# Reading a minibinder's interface with Protein sickie

The target is the calponin-homology (CH) domain of Protein sickie from Drosophila melanogaster.

Target sequence: RDYAEIYTDWANYYLERAKSKRKVTDLSADCRDGLLLAEVIEAVTSFKVPDLVKKPKNQQQMFDNVNSCLHVLRSQSVGGLENITTNDICAGRLKAVLALFFALSRFKQ

Starting minibinder sequence: SDEEEVEAILSPAFMAETGAKIRRLSPAEKEILRRFVDAFEEAINKDTDEELRVLARAMRKYVKLAREALQ

Predicted structure:
């Protein structure tokens, strides 16, 4: 098992508990539009991510969604996000996605 | 340096707060965390990806903290 598989299972555990109709199948790819990530954040922390574009039609709208996710986490003092950029997540960069989920999982504890 | 990057991910204050949070978890939540920590330690022990070395080092420090708090 690799780190992405571990966090996929972890995220889906909380999504199922929150009765979400969505499921993570490809961790880094599924975070790129910000919507599934926002659902995971809400399911894990109860923080609602504001101002989401529900049907993003271009890269800017996806960027705005991911940016809102990171902003909520930073505003709630979730540590370990210093080296994670909105662009990294939108690009599906695995290292950045793993670092994000590591920070989120530690915060949940 | 690698040590500075690890500390940016896992500050001492964050480590202390995290330990306290884990100790307050319900028995069901602790069991979920224990299975998660077991899977992480297994992945860390098998990982040789140089690109992930700093993250893996931070994860190992977290695993140690979590196991101590779960006792």
């Amino acid at each position: 098992r690799d780190y992405a598989e571990i966090y996929t299972d972890w995220a889906n555990y909380y999504l199922e508990r929150a009765k979400s109709k969505r499921k993570v199948t490809d961790l880094s790819a599924d975070c790129r539009d910000g919507l599934l990530l926002a659902e995971v954040i809400e399911a894990v922390t109860s923080f609602k991510v504001p101002d989401l574009v529900k049907k993003p039609k271009n890269q800017q709208q996806m960027f705005d969604n991911v940016n809102s996710c990171l902003h909520v986490l930073r505003s709630q003092s979730v540590g370990g996000l210093e080296n994670i950029t909105t662009n990294d997540i939108c690009a599906g960069r695995l290292k950045a996605v793993l670092a994000l989920f590591f920070a989120l999982s530690r915060f949940k504890q | 340096s690698d040590e500075e990057e690890v500390e940016a991910i896992l500050s001492p204050a964050f480590m202390a707060e995290t330990g306290a949070k884990i100790r307050r978890l319900s028995p069901a939540e602790k069991e979920i965390l224990r299975r998660f920590v077991d899977a992480f330690e297994e992945a860390i022990n098998k990982d040789t990806d140089e690109e992930l070395r700093v993250l893996a080092r931070a994860m190992r420090k977290y695993v140690k903290l979590a196991r101590e708090a779960l006792q």

All structures and binding changes here are computational predictions, not measurements.

## 1. Phe40Leu

Problem: Is the Phe40Leu mutant, altered in the binder's third helix, predicted to bind more strongly than the starting design?

Solution: Yes, it appears to bind far more strongly. Phe40 touches the target's Tyr3, Ile6 and Tyr7, whereas leucine touches only Tyr3, and the binder's Met59 now reaches Tyr7. The smaller side chain may let its neighbours settle closer. This mutant becomes the parent, the best design so far, on which new replacements are made.

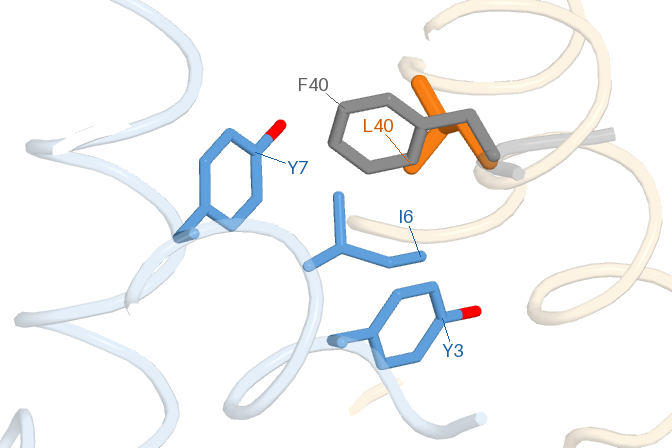
Phe40Leu, with the old side chain in gray, the new one in orange, and target residues Tyr3, Ile6 and Tyr7 in blue. Throughout, dashed lines are the polar contacts of just the one model drawn; the text counts only contacts that most of the models share.

## 2. Ala56Tyr

Problem: If the parent acquires Ala56Tyr in helix 4, which way does binding move?

Solution: Sharply downward, the model predicts. Alanine only grazes the target's Tyr3. Tyrosine presses against it, but the binder's Asp47 loses its hydrogen bond to Tyr3, and binder Leu52 parts from Tyr3 and target Leu98. The rigid ring probably crowds an already well-fitted site.

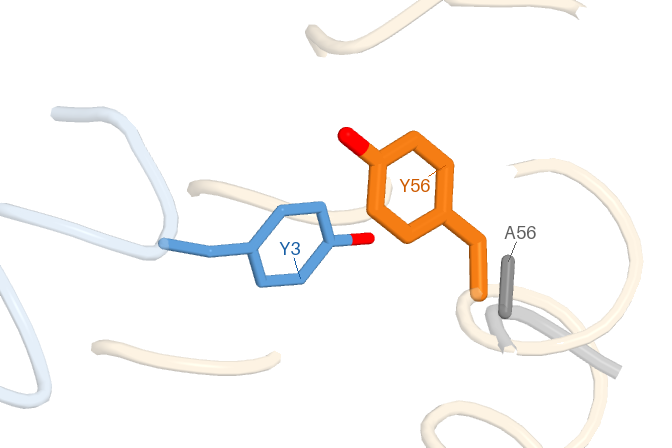
Ala56Tyr beside the target's Tyr3.

## 3. Asp47Leu and Ala56Gly

Problem: Could Asp47Leu, in the loop after helix 3, together with Ala56Gly give a tighter hold?

Solution: No, the predicted hold is much looser. Leu47 still touches the target's Tyr3 but cannot supply aspartate's hydrogen bond. Gly56, like alanine, hardly meets Tyr3, and glycine tends to destabilize helices. Either replacement could be responsible.

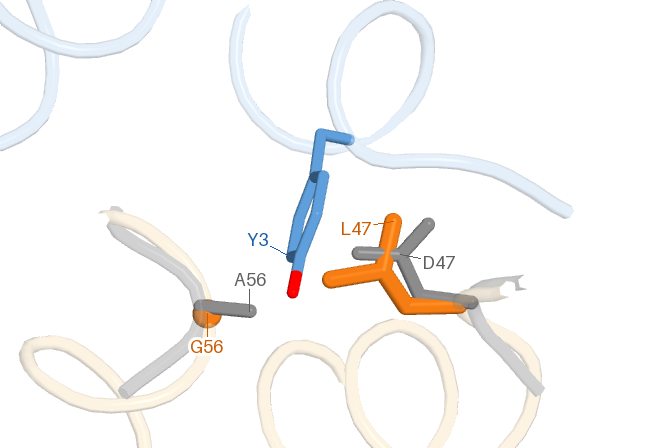
Asp47Leu and Ala56Gly with the target's Tyr3.

## 4. Phe14Gln and Asp47Phe

Problem: Would Phe14Gln in helix 2, paired with Asp47Phe, strengthen the binder's grip?

Solution: No, the computed grip weakens greatly, and the mutant cannot be placed reliably on the target. In the parent, Phe14 rests on target Arg106 and Asp47 hydrogen-bonds to target Tyr3. Losing either interaction might matter.

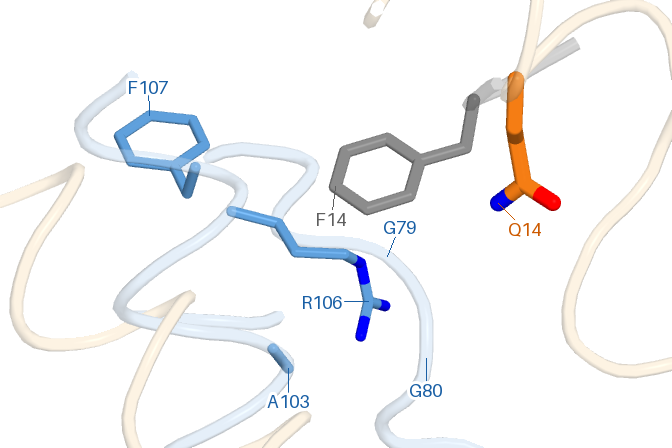
Phe14Gln laid onto the parent's pose, near target Gly79, Arg106 and Phe107.

## 5. Tyr62Ile

Problem: Does Tyr62Ile in helix 4 bring about stronger binding than the parent's?

Solution: No, predicted binding weakens. Isoleucine keeps tyrosine's contacts with the target's Phe102 and Arg106. The binder's Leu55 and Ala58 gain contact with Phe102, while its Ile9 loses it. A flat ring may cover this patch better than a short, branched side chain.

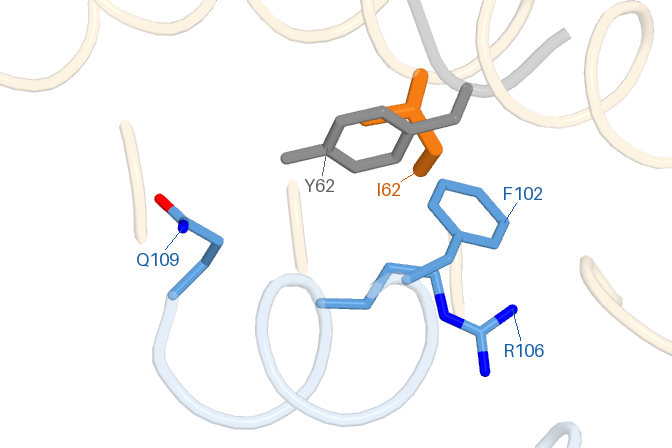
Tyr62Ile with target Phe102, Arg106 and Gln109.

## 6. Lys21Leu

Problem: Does Lys21Leu in helix 2 make the binder stickier?

Solution: No, it is predicted to be less sticky. Both side chains lie against the target's Gln109, and binder Leu55 gains contact with target Phe102, so the contacts do not explain the decline.

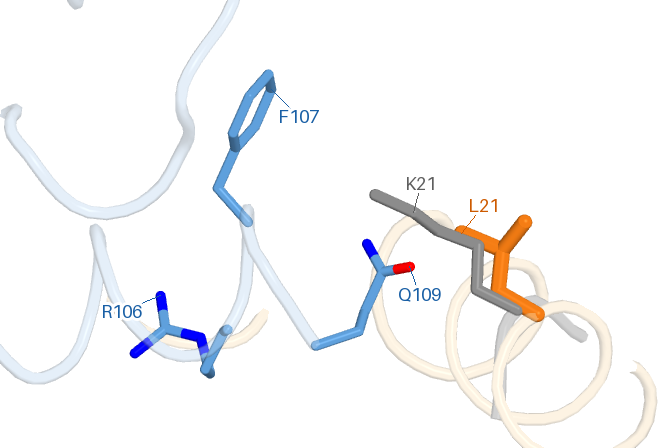
Lys21Leu near target Arg106, Phe107 and Gln109.

## 7. Asp47Ile and Met59Leu

Problem: Is a mutant combining Asp47Ile in the loop with Met59Leu in helix 4 expected to bind more strongly?

Solution: No, it is expected to bind far more weakly, and no dependable bound structure emerges. Isoleucine cannot reproduce Asp47's hydrogen bond, and leucine may lack methionine's reach across the target's Tyr3, Tyr7 and Phe102. The two effects cannot be separated here.

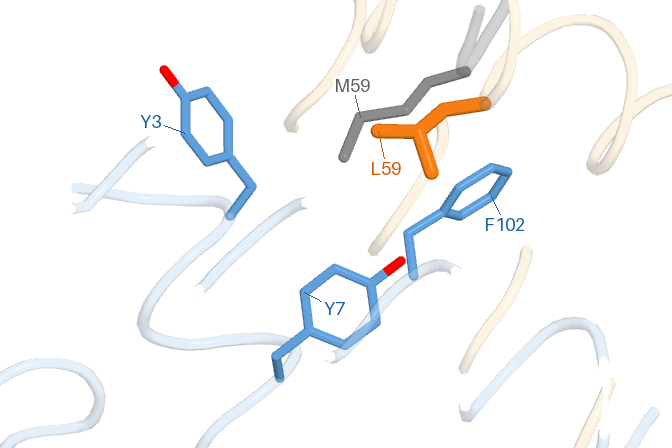
Met59Leu with target Tyr3, Tyr7 and Phe102.

## 8. Phe14Trp

Problem: Suppose the parent takes on Phe14Trp. Where does binding go?

Solution: Probably nowhere, as the prediction stays flat. Tryptophan leans on the target's Arg106 just as phenylalanine does, and its larger ring finds no new partner. The parent keeps Phe14.

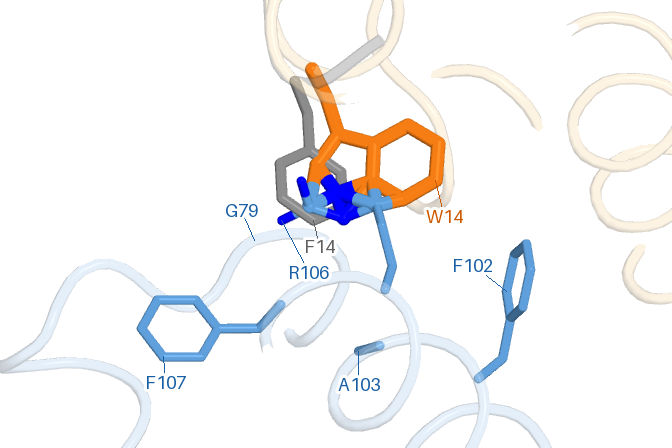
Phe14Trp near target Gly79, Phe102 and Arg106.

## 9. Met59Arg

Problem: Could Met59Arg tighten the binder's hold?

Solution: No, the modelled hold is far looser. Arginine retains the target's Tyr3 and Phe102 but loses Tyr7. Binder Ile9 lets go of target Phe102 and Arg106, and binder Leu52 leaves Tyr3. New contacts, including a salt bridge from binder Glu51 to target Lys95, do not compensate. Burying a charge among aromatic rings is probably costly.

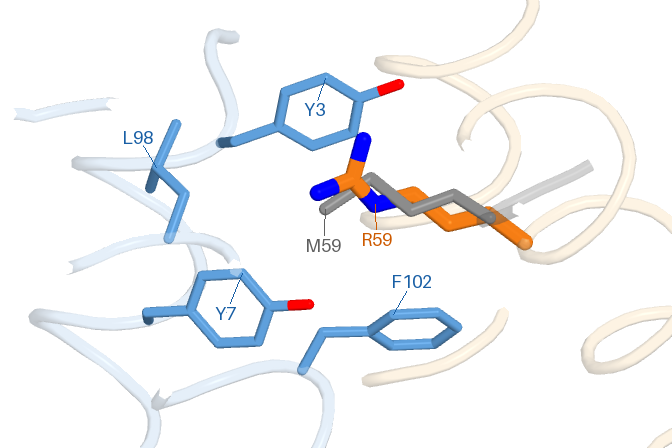
Met59Arg among target Tyr3, Tyr7, Leu98 and Phe102.

## 10. Ile9Leu

Problem: Would Ile9Leu in helix 1 strengthen the grip?

Solution: Yes, it strengthens predicted binding. Leucine keeps the backbone hydrogen bond to the target's Arg106 and gives up contact with target Phe102, which the binder's Leu55 and Ala58 now touch. Helix 4 may sit more snugly, although the same gains accompany the unfavorable Tyr62Ile and cannot be the whole explanation. This mutant becomes the parent.

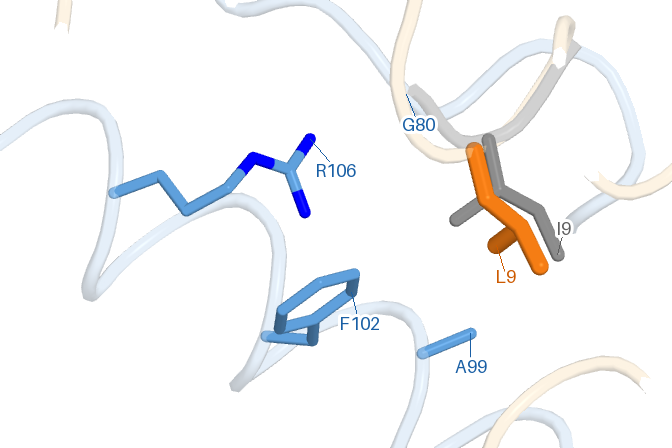
Ile9Leu with target Gly80, Ala99, Phe102 and Arg106.

## 11. Phe14Tyr

Problem: Does Phe14Tyr produce stronger binding than the new parent's?

Solution: No, computed binding roughly matches it. In this parent, Phe14 touches the target's Gly79. Tyrosine keeps that contact and adds target Arg106 without evident benefit, so it is not carried forward.

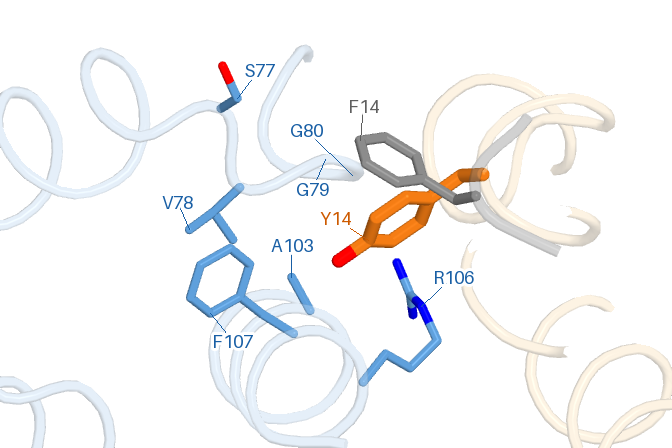
Phe14Tyr near target Gly79, Gly80 and Arg106.

## 12. Leu52Glu

Problem: Does Leu52Glu, in the loop before helix 4, make the binder stickier?

Solution: No, it is modelled as much less sticky. Leucine spans the target's Tyr3, Lys95 and Leu98, while glutamate keeps only Tyr3. Binder Glu5 also loses its salt bridge to Lys95, and binder Leu55 leaves target Ala99. Despite the nearby lysine, this spot seems to need a hydrophobic side chain.

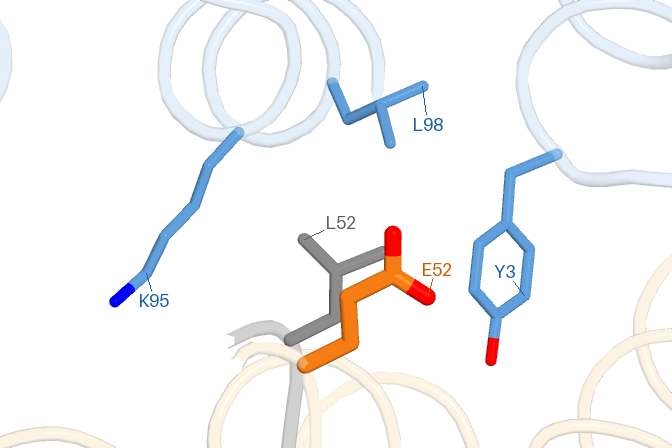
Leu52Glu with target Tyr3, Lys95 and Leu98.

## 13. Phe14Met and Ala56Arg

Problem: Is the mutant carrying Phe14Met and Ala56Arg predicted to bind more strongly?

Solution: Yes, it appears to, and it becomes the parent. Met14 extends phenylalanine's contact with target Gly79 to Gly80 and Arg106, while Arg56, like alanine, only brushes target Tyr3. Binder Thr18 meets Arg106 as binder Leu9 and Leu10 release it, and the salt bridge from binder Glu5 to target Lys95 disappears. Flexible methionine may follow the glycine loop better, but the gain belongs to the pair.

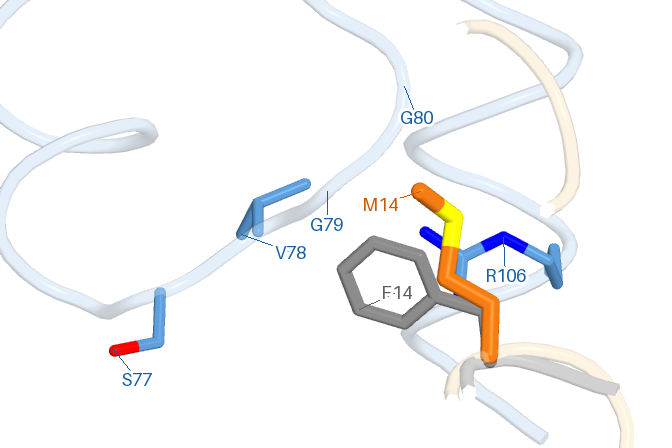
Phe14Met beside target Gly79, Gly80 and Arg106.

## 14. Ala8Arg

Problem: If Ala8Arg is added in helix 1, which direction does binding take?

Solution: Most likely neither, according to the model. Alanine scarcely reaches the target loop holding Gly80, Glu82 and Asn83. Arginine touches Glu82 but forms no salt bridge, which may be why it adds little. Ala8 stays.

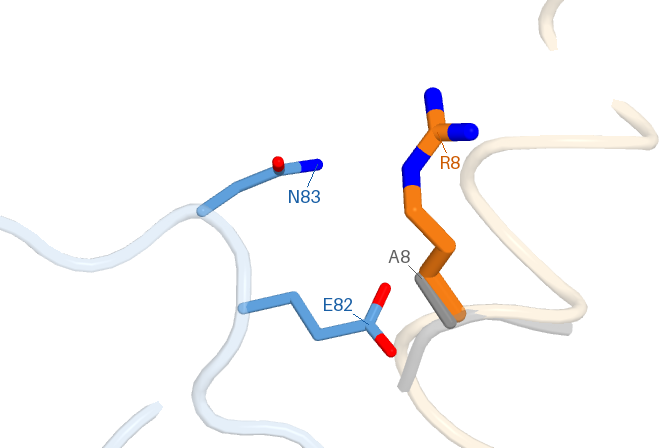
Ala8Arg near target Glu82 and Asn83.

## 15. Ala43Ser and Tyr62Phe

Problem: Could Ala43Ser in helix 3 and Tyr62Phe in helix 4 give a tighter hold?

Solution: No, the predicted hold stays similar. Ser43 remains against the target's Tyr3 and adds a hydrogen bond to the backbone of target Arg1. Phe62 still covers target Phe102 and Arg106 but loses tyrosine's hydrogen bond to Gln109. The effects may cancel, or both may be small. The parent is unchanged.

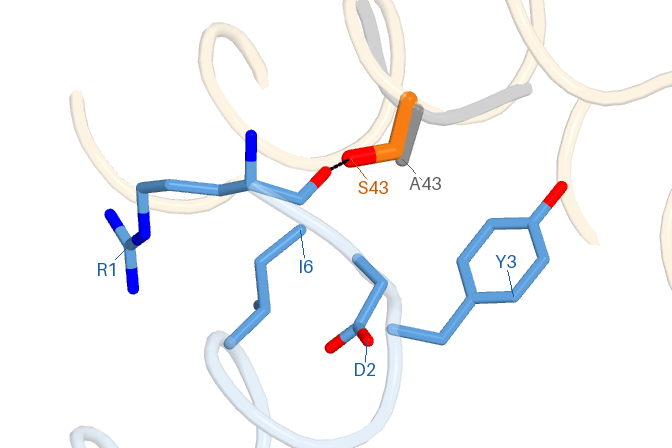
Ala43Ser with target Arg1, Asp2, Tyr3 and Ile6.

## 16. Glu51Lys

Problem: Would Glu51Lys, in the loop before helix 4, firm up the grip?

Solution: No, the predicted grip is far weaker, with no trustworthy placement on the target. Glu51 makes only glancing contact with the target's Lys95, but reversing its charge would bring two positive groups close together. Repulsion is a plausible cause.

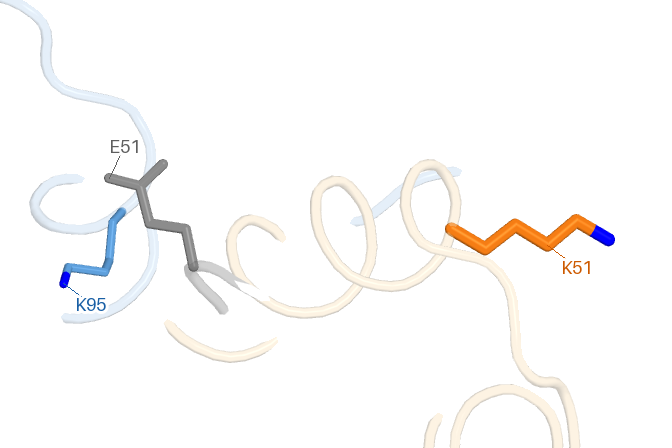
Glu51Lys laid onto the parent's pose beside target Lys95.

## 17. Ala39Lys

Problem: Does Ala39Lys in helix 3 lead to stronger binding?

Solution: No, modelled binding is level with the parent's. Lysine rests on the target's Ile6 as alanine does, perhaps with its charged tip in solvent. Binder Ala8 gains target Glu82, while binder Ile22 and Leu55 lose target Gln109 and Ala99, respectively. Ala39 is retained.

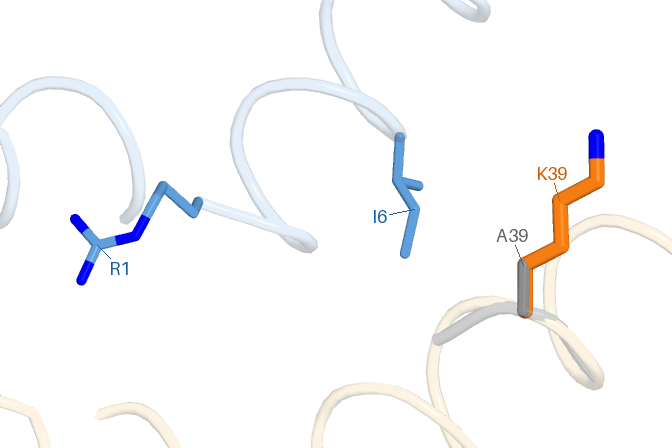
Ala39Lys near target Arg1 and Ile6.

## 18. Arg56Val

Problem: Does Arg56Val make the binder stickier?

Solution: No, it is predicted to be about equally sticky, and Arg56 stays. Valine sits against the target's Tyr3, which arginine only skims. Arginine's charge thus seems dispensable, hinting that Met14 matters more in mutant 13, though that replacement is not tested alone.

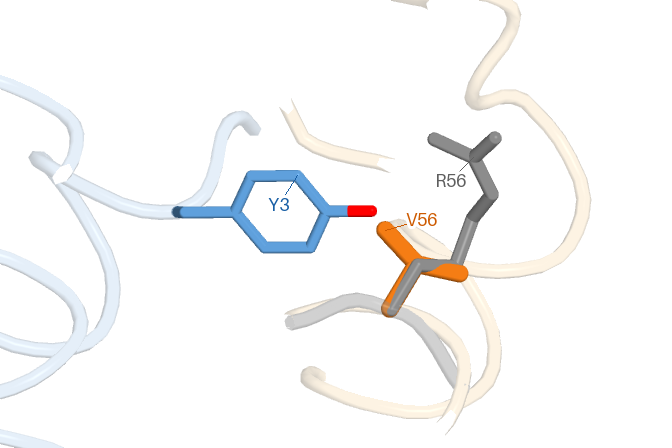
Arg56Val beside the target's Tyr3.

## 19. Phe36Met and Asp47Phe

Problem: Is Phe36Met in helix 3, combined with Asp47Phe, predicted to improve binding?

Solution: No, predicted binding is far weaker, and the model settles on no reliable complex. The mutant removes both the ring lying against the target's Ile6, Tyr7 and Trp10 and the carboxylate that hydrogen-bonds to target Tyr3. Either loss, or both, could explain the drop.

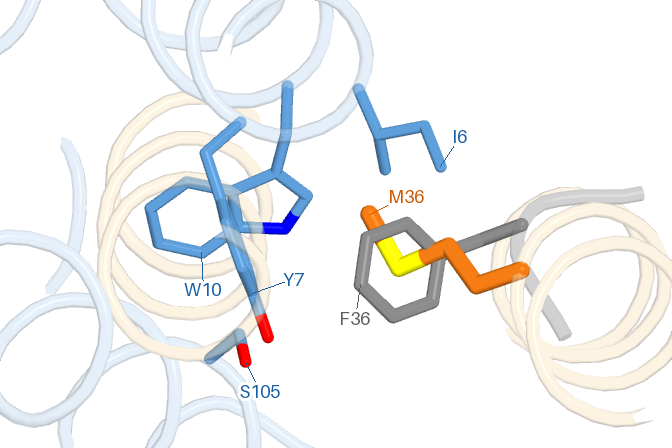
Phe36Met laid onto the parent's pose, with target Ile6, Tyr7, Trp10 and Ser105.

## What this target wants from a binder

The best design is mutant 13, which carries Ile9Leu, Phe14Met, Phe40Leu and Ala56Arg and is predicted to bind far better than the starting design.

Final sequence: SDEEEVEALLSPAMMAETGAKIRRLSPAEKEILRRFVDALEEAINKDTDEELRVLRRAMRKYVKLAREALQ

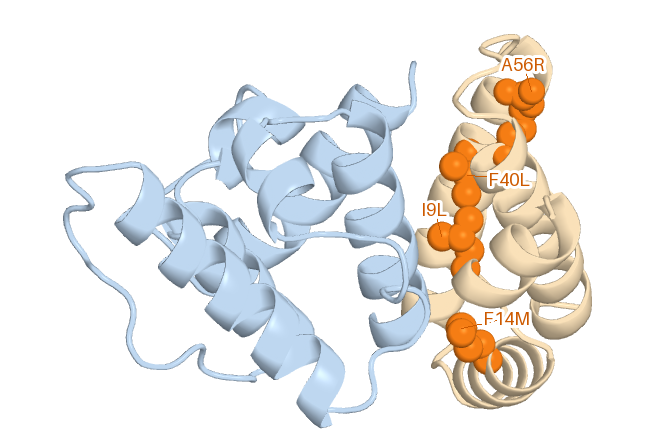
The final complex, with the target in pale blue, the binder in pale orange, and side chains that differ from the start as orange spheres.

The predictions favor a closely fitted hydrophobic surface over the target's Tyr3, Tyr7, Leu98 and Phe102. On the binder, that means leucine rather than phenylalanine at 40 and nonpolar side chains at 52 and 59, supported by Phe36, Ile44 and Leu55. They also favor keeping Asp47, which hydrogen-bonds to target Tyr3. Every mutant lacking it fares far worse, although each carries a second replacement.

Around the target's Phe102, Arg106 and Gln109, the model prefers a binder with leucine at 9, lysine at 21 and an aromatic ring at 62. Methionine at 14 is favored in company with Arg56, while larger rings at 14 add nothing. Binder positions 8 and 39 tolerate long, positively charged side chains, and 56 accepts arginine or valine.

The predictions argue against a charge at binder position 52 or 59, tyrosine at 56, and lysine at 51 near the target's Lys95. Above all, they discourage adding a contact at the expense of the existing fit around the target's Tyr3.